# Minibinder design against an actinomycete TetR family regulator

The target is a TetR family transcriptional regulator from Actinomycetes.

Target sequence: MARTGRPRSFDTDDALDAAMHLFWAAGYEGASLTELTEVMGINRRSIYATYGNKESLFRKAVDRYLDGPGAFVAKALEQDTARHVAGAVLHGCADAYTTPGFPSGCLLVQSALACGPEGEPARRDLAARREAGIGVLRKRFERAQADGDLAPEADPDGLARYLTAIGQGISVQATGGASREDLHRVADQALSTWPSA

Starting binder, 77 residues: SRREELDRLLAEYEREFERQYDEYERSGGSISLRELRRRQLRLFSRAMDRAQQRFGRDGIVAVLKARARLLREFFPQ

Modelled complex:
């Protein structure tokens, strides 16, 4: 069989992945278009032709993050009890935000904290995504309550917001250099107060 | 110095990237493109981890730029 010799050029998935890493490490405003061209390996014209503008590129990078490094949250919803969902979310954060080879912390948290006035559209998008994620968790906990898994006096919205707040705190600590082991202890501490049925 | 340490990390990454590519080319097909990409992904992940550990965000950005330059040089469009 003849050798196929020539490797394929840097493709669209590789470029978007590089943009995701840069936004994750530097935030929306910290990633200039010049830096984006450098890490993506394509010129500005190609960025505009493929992605529209910096804001559209950022939205696609966030989508890629949520479909890859951040996908554990959606998978956590499949656990059989609300407590197991909560555990999968928080321990998942500890693992995901300290994964070797990736920037520490969460792309969405890091980008939201780094936004100034120029990043207002990105901040609005991140806030909307945060509220949507809280809503998904709330609905899951409402179902658990209806099924008798959570007590009638439990607060599904409050629990969803609590988990999100702890997960964001885990992200902030991860960015600050906290070890995976310490962050699992944070998750354990948070889960120790989880309501009993 | 801290800058010299980062420069050494980048140089090691670049040398190993080039070595893997050269080995792939000389292999006569015994190393597939898929295997080359897998090896280079592992190399990239190790470089990112070391860069983050030692230099935080600045190290990550430096490795990303180096990778983009290498990909353009060795896998031109």
């Amino acid at each position: 069989m003849a050798r196929t010799g020539r490797p394929r050029s840097f493709d669209t998935d590789d470029a978007l992945d590089a943009a995701m890493h840069l936004f994750w490490a530097a935030g929306y405003e910290g990633a200039s278009l010049t830096e984006l061209t450098e890490v993506m390996g394509i010129n500005r014209r190609s960025i505009y032709a493929t992605y529209g503008n910096k804001e559209s590129l950022f939205r696609k990078a966030v989508d890629r993050y949520l479909d890859g490094p951040g996908a554990f949250v959606a998978k956590a919803l499949e656990q059989d009890t609300a407590r197991h969902v909560a555990g999968a979310v928080l321990h998942g954060c500890a693992d995901a935000y300290t994964t070797p080879g990736f920037p520490s912390g969460c792309l969405l948290v890091q980008s939201a904290l780094a936004c100034g006035p120029e990043g207002e559209p990105a901040r609005r998008d991140l806030a909307a995504r945060r509220e949507a994620g809280i809503g998904v968790l709330r609905k899951r906990f409402e179902r658990a309550q209806a099924d008798g898994d959570l007590a009638p006096e439990a607060d599904p919205d409050g629990l969803a917001r609590y988990l999100t707040a702890i997960g964001q705190g885990i992200s902030v600590q991860a960015t600050g250099g906290a070890s995976r082991e310490d962050l699992h202890r944070v998750a354990d501490q948070a889960l120790s107060t989880w309501p009993s049925a | 110095s801290r800058r010299e340490e980062l420069d050494r990390l980048l140089a090691e990454y670049e040398r190993e990237f080039e070595r893997q590519y050269d080995e792939y080319e000389r292999s006569g097909g015994s190393i597939s493109l898929r295997e080359l990409r897998r090896r280079q992904l592992r190399l990239f992940s190790r470089a990112m981890d070391r860069a983050q550990q030692r230099f935080g965000r600045d190290g990550i950005v430096a490795v990303l730029k180096a990778r983009a330059r290498l990909l353009r040089e060795f896998f031109p469009q």

The site spans a helical surface bearing the target's His21, Leu22, Glu38 and Val39, its N-terminal loop, and its loop from Pro100 to Ser104. All structures and outcomes here are computed predictions, untested by experiment.

Each trial mutates the binder and is compared with the working design, the best so far.

## Trial 1: isoleucine in place of Arg37, aspartate in place of Lys65

Computed binding goes down sharply, and no reliable pose emerges. Arg37, in helix 2, has no lasting contact, but Lys65, in helix 3, forms a salt bridge with target Glu38. Aspartate there plausibly repels that partner.

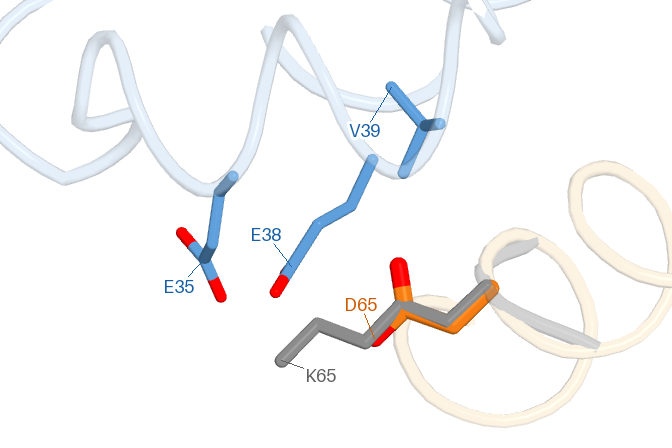
Aspartate in place of Lys65, overlaid on the earlier pose near target Glu35, Glu38 and Val39, with the old side chain gray, the new orange and target residues blue. Only one of the repeated predictions is pictured each time, with dashes for its possible hydrogen bonds; a bond that most other predictions lack is treated as absent in the text.

## Trial 2: valine in place of both Leu64 and Arg72

This variant ranks far worse and cannot be placed with confidence. In helix 3, Leu64 nestles against target His21, Leu22 and Val39, while Arg72 meets Gly41. Valine may be too short for the hydrophobic patch at 64.

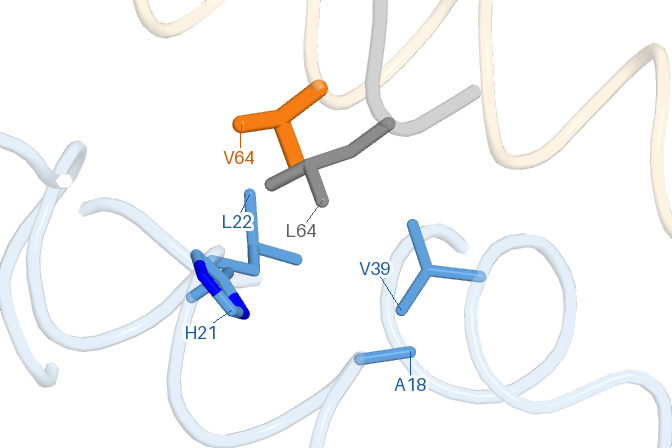
Valine in place of Leu64, with target Ala18, His21, Leu22 and Val39.

## Trial 3: leucine in place of Phe44, tryptophan in place of Phe75

The predicted effect is negative. Leucine gives up a faint contact between helix 2 and target His21, while tryptophan, in the binder's tail, still rests on Pro7. Binder Leu64 and Ala68 lose some packing, but the responsible mutation is unclear.

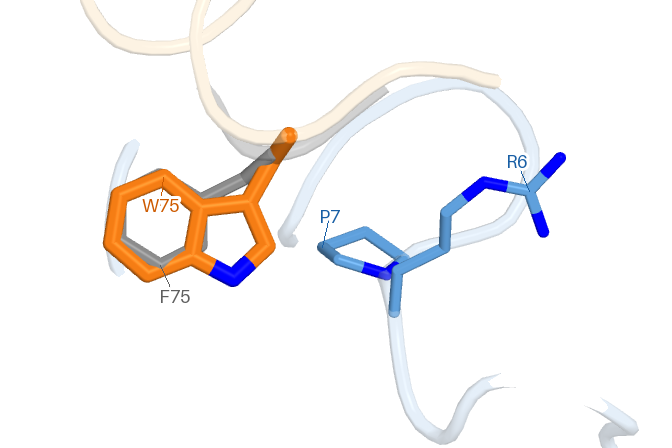
Tryptophan in place of Phe75 near target Arg6 and Pro7, with the old binder overlaid on the new pose.

## Trial 4: phenylalanine in place of Met48, glutamate in place of Arg50

Predicted affinity increases, and both helix 2 mutations enter the working design. Methionine reaches only target Gly101, whereas the ring also meets His21, Phe102 and Pro103. Position 50 has no stable contact either way, so broader aromatic packing is the likelier cause.

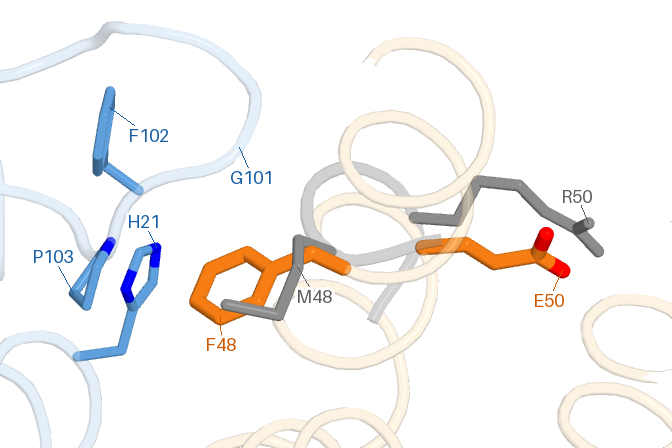
Phenylalanine in place of Met48 and glutamate in place of Arg50, with target His21, Gly101, Phe102 and Pro103.

## Trial 5: phenylalanine in place of Leu33, asparagine in place of Gln77

Computed binding holds about level, so neither is kept. Position 33, in helix 2, loses target Pro7, while the terminal asparagine gains a backbone hydrogen bond with Ser9. These changes may cancel, or both may matter little.

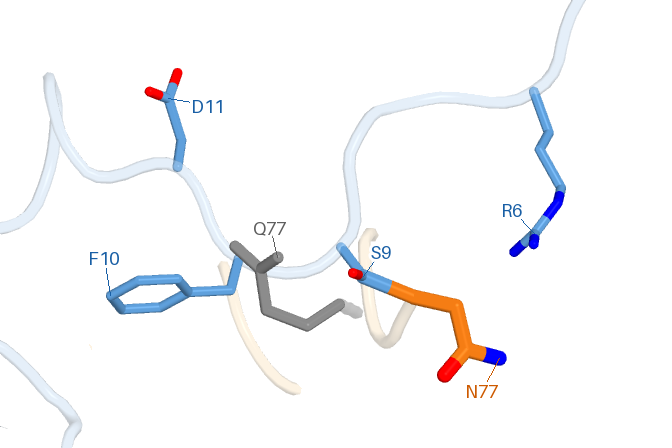
Asparagine in place of Gln77, with target Arg6, Ser9, Phe10 and Asp11.

## Trial 6: phenylalanine in place of Glu25, leucine in place of Phe44

Predicted affinity decreases steeply. The new ring in helix 1 covers target Ala2, Arg3 and Thr4, but Leu44 again sits out of contact, and binder Phe48 loses target Phe102 and Pro103. Phe44 may help seat its neighbor.

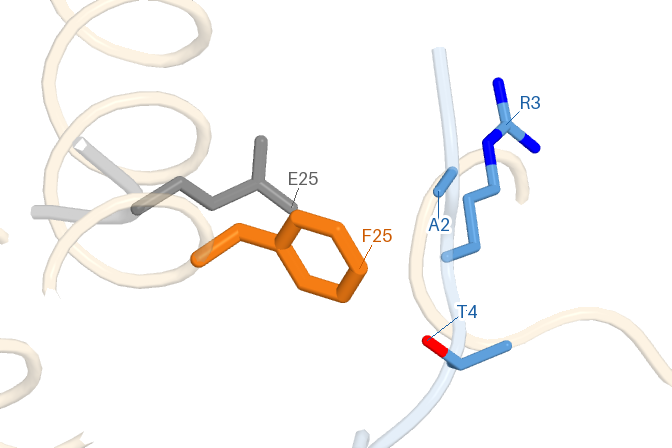
Phenylalanine in place of Glu25, with target Ala2, Arg3 and Thr4.

## Trial 7: leucine in place of both Arg57 and Arg72

The ranking hardly moves, and the working design stays. In helix 3, position 57 trades a salt bridge with target Glu35 and a hydrogen bond to Gly30's backbone for contact with Ala25 and Ala26. Leu72 lies against target Phe10 and Gly41. Hydrophobic packing may offset the lost polar bonds.

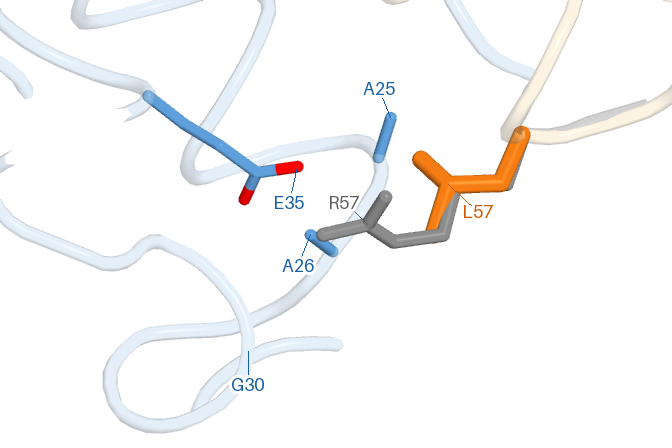
Leucine in place of Arg57, with target Ala25, Ala26, Gly30 and Glu35.

## Trial 8: phenylalanine in place of Arg67, leucine in place of Gln77

The predicted effect is strongly negative. Helix 3 loses Arg67's salt bridge with target Asp14, and the ring finds no partner. Leu77's new contact with target Ser9 probably cannot replace that charge pairing.

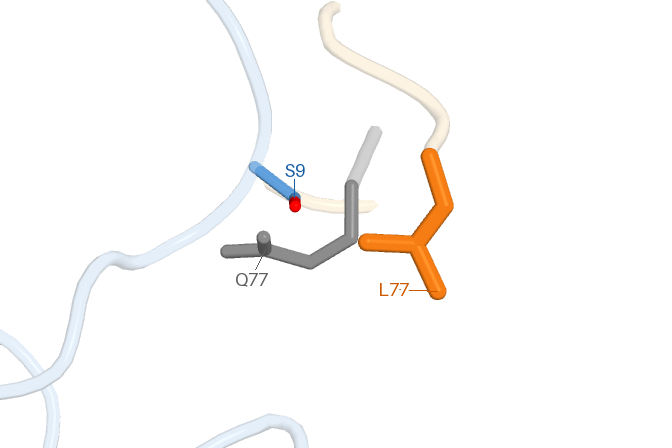
Leucine in place of Gln77 near target Ser9, with the old binder overlaid on the new pose.

## Trial 9: phenylalanine in place of Leu64, leucine in place of Phe75

Computed binding goes down a long way. Phe64 gains target Ala18 but loses Leu22, and binder Ala68 leaves Val39. Position 75 only grazes the target before and after. Together with trial 2, this suggests that position 64 needs leucine's particular size and shape.

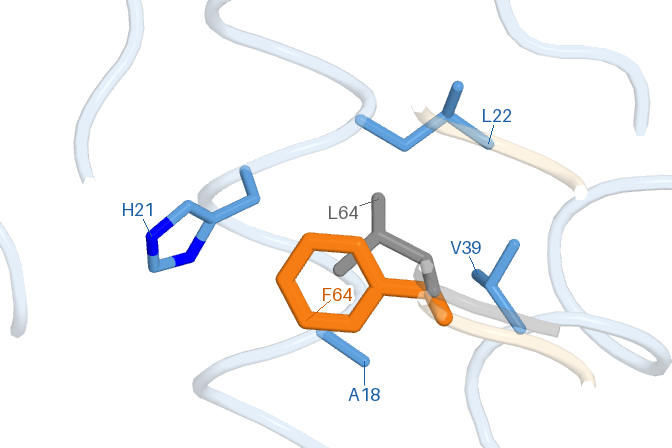
Phenylalanine in place of Leu64, with target Ala18, His21, Leu22 and Val39.

## Trial 10: tryptophan in place of Arg57, leucine in place of Phe75

This pair ranks much worse. Tryptophan exchanges arginine's polar bonds for packing against target Leu22, Ala25 and Ala26, while Leu75 drifts out of contact. Since leucine at 57 appears tolerated, bulk may be the problem.

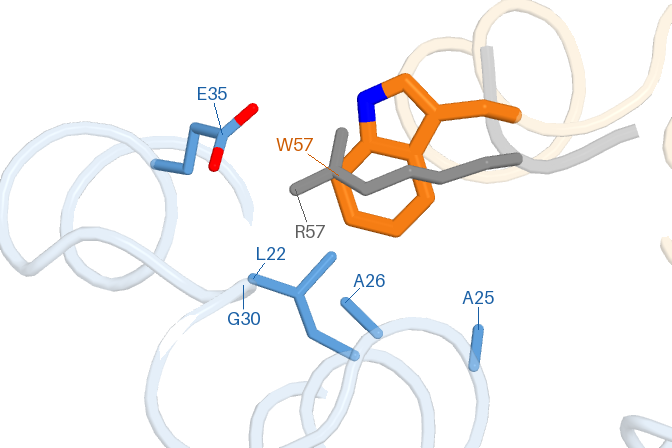
Tryptophan in place of Arg57, with target Leu22, Ala25, Ala26, Gly30 and Glu35.

## Trial 11: tyrosine in place of Phe74, leucine in place of Phe75

Predicted affinity is essentially unchanged, and neither mutation is adopted. Tyrosine keeps the contact with target Arg3 at the end of helix 3, and Leu75 brushes Arg8. Unless tyrosine masks a cost, Leu75 seems harmless, pointing to Phe64 and Trp57 in the preceding losses.

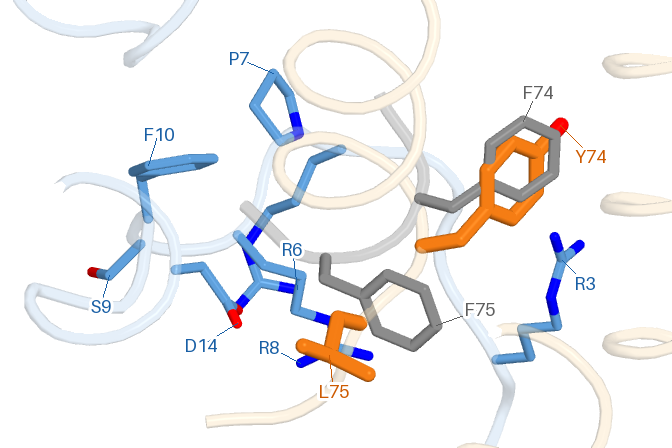
Tyrosine in place of Phe74 and leucine in place of Phe75, with target Arg3, Arg6 to Phe10, and Asp14.

## Trial 12: arginine in place of Gln52, phenylalanine in place of Arg67

A large decrease in predicted affinity follows. Gln52, in helix 2, hydrogen bonds to the backbone of target Phe102 and Ser104, whereas arginine bonds only to Ser104. Phe67 again forfeits the Asp14 salt bridge, so the cost of Arg52 itself is uncertain.

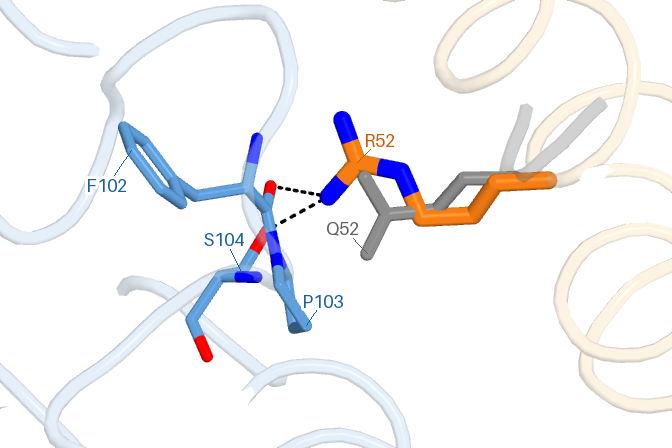
Arginine in place of Gln52, with target Phe102, Pro103 and Ser104.

## Trial 13: serine in place of Asp49, asparagine in place of Arg72

Computed binding goes up, and this becomes the working design. In helix 2, serine keeps aspartate's contact with target Pro100 and its hydrogen bond to Gly101's backbone, without the charge. Asn72 turns a glancing contact into a hydrogen bond with the backbone of target Gly41, and binder Arg67 switches from Asp14 to Asp17. Either mutation could account for the gain.

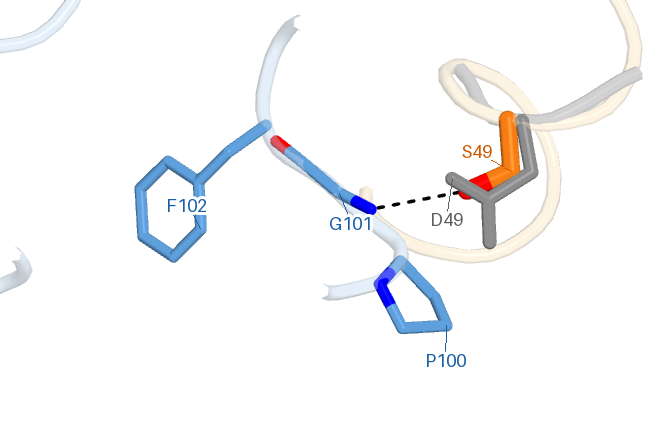
Serine in place of Asp49, with target Pro100, Gly101 and Phe102.

## Trial 14: phenylalanine in place of Leu33, valine in place of Ser45

The design ranks far worse. Both helix 2 positions gain contact, Phe33 with target Arg6 and Val45 with Pro100 and Gly101, while binder Phe44 leaves His21. Branched valine may crowd the loop, though the contacts give no clear explanation.

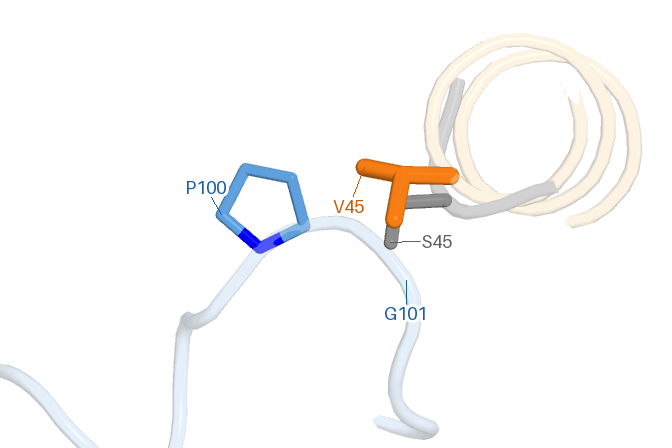
Valine in place of Ser45, with target Pro100 and Gly101.

## Trial 15: alanine in place of Glu23, phenylalanine in place of Leu33

The predicted effect is neutral, leaving the working design unchanged. Position 23, in helix 1, stays clear of the target, and Phe33 again leans on target Arg6. That makes Val45 the likelier liability in trial 14.

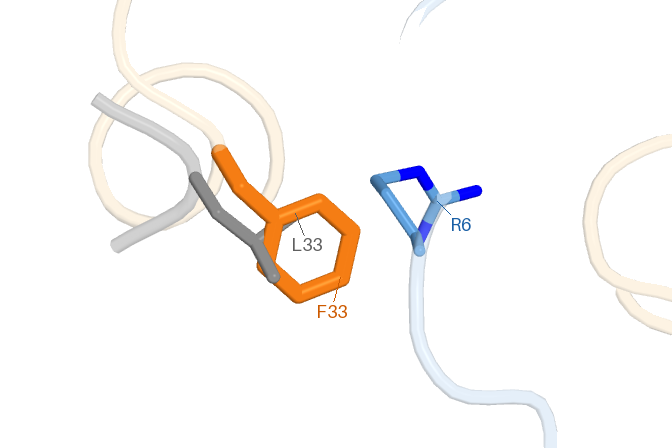
Phenylalanine in place of Leu33, with target Arg6.

## Trial 16: lysine in place of Glu18, leucine in place of Phe48

Computed binding goes down heavily. Lysine breaks helix 1's salt bridge with target Arg3, and Leu48 retains only His21. Binder Ser49 and Gln52 also lose their hydrogen bonds to the target's backbone, suggesting that the ring holds this region together, though the charge reversal may contribute.

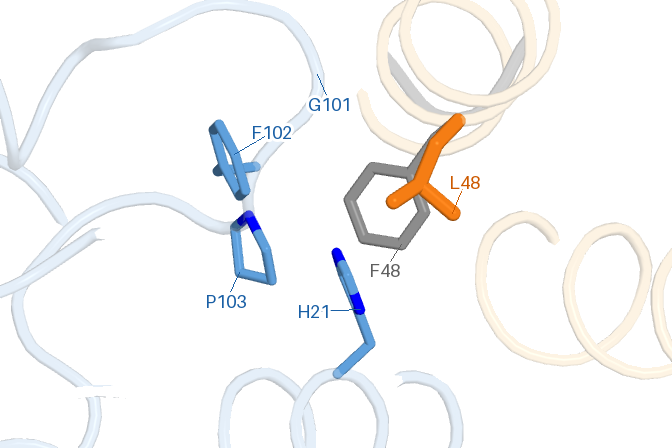
Leucine in place of Phe48, with target His21, Gly101, Phe102 and Pro103.

## Trial 17: phenylalanine in place of both Leu33 and Gln40

Predicted affinity decreases. Neither helix 2 ring settles on the target, and Gln40 had no lasting contact to lose. The pose shifts and binder Phe44 leaves target His21, but the contacts do not reveal why.

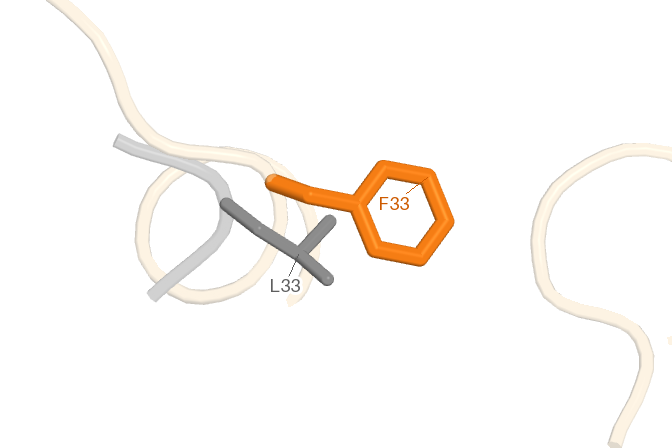
Phenylalanine in place of Leu33, with the old binder overlaid on the new pose and no target residue near enough to draw.

## The final design

The best design comes from trial 13 and carries Phe48, Ser49, Glu50 and Asn72. It ranks far better than the start, with a confidently predicted interface.

Final sequence: SRREELDRLLAEYEREFERQYDEYERSGGSISLRELRRRQLRLFSRAFSEAQQRFGRDGIVAVLKARARLLNEFFPQ

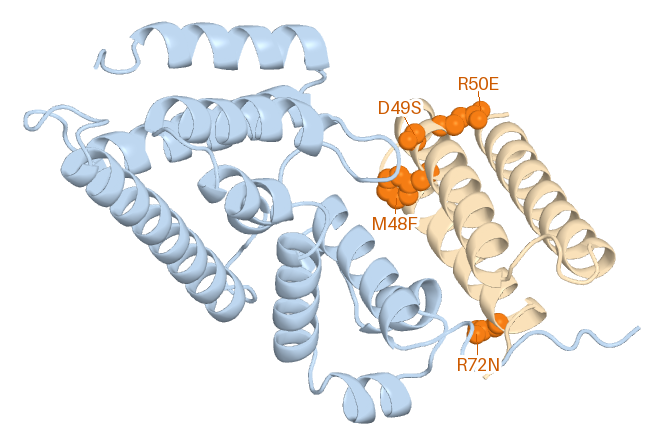
The final complex, with the target pale blue, the binder pale orange and side chains that differ from the start as orange spheres.

## What the target favors

Because mutations come in pairs, individual preferences are inferred. On helix 2, the predictions favor an aromatic ring at 48 spanning target His21 and the Gly101 to Pro103 loop, with Phe44 alongside. Polar Ser49 and Gln52 suit that loop's exposed backbone.

On helix 3, they favor leucine at 64 against target His21, Leu22 and Val39, flanked by positive charges: Lys65 for Glu38, and Arg67 for Asp14 or Asp17. Asparagine at 72 suits the backbone of target Gly41, and position 57 appears to accept arginine or leucine. In helix 1, Glu18 complements target Arg3.

The predictions discourage reversing or removing the charges at 18, 65 and 67, resizing Leu64, shrinking Phe44 or Phe48, and adding bulk at 40, 45 or 57. Extra contact at positions 33 and 77 brings no computed gain in the variants tried.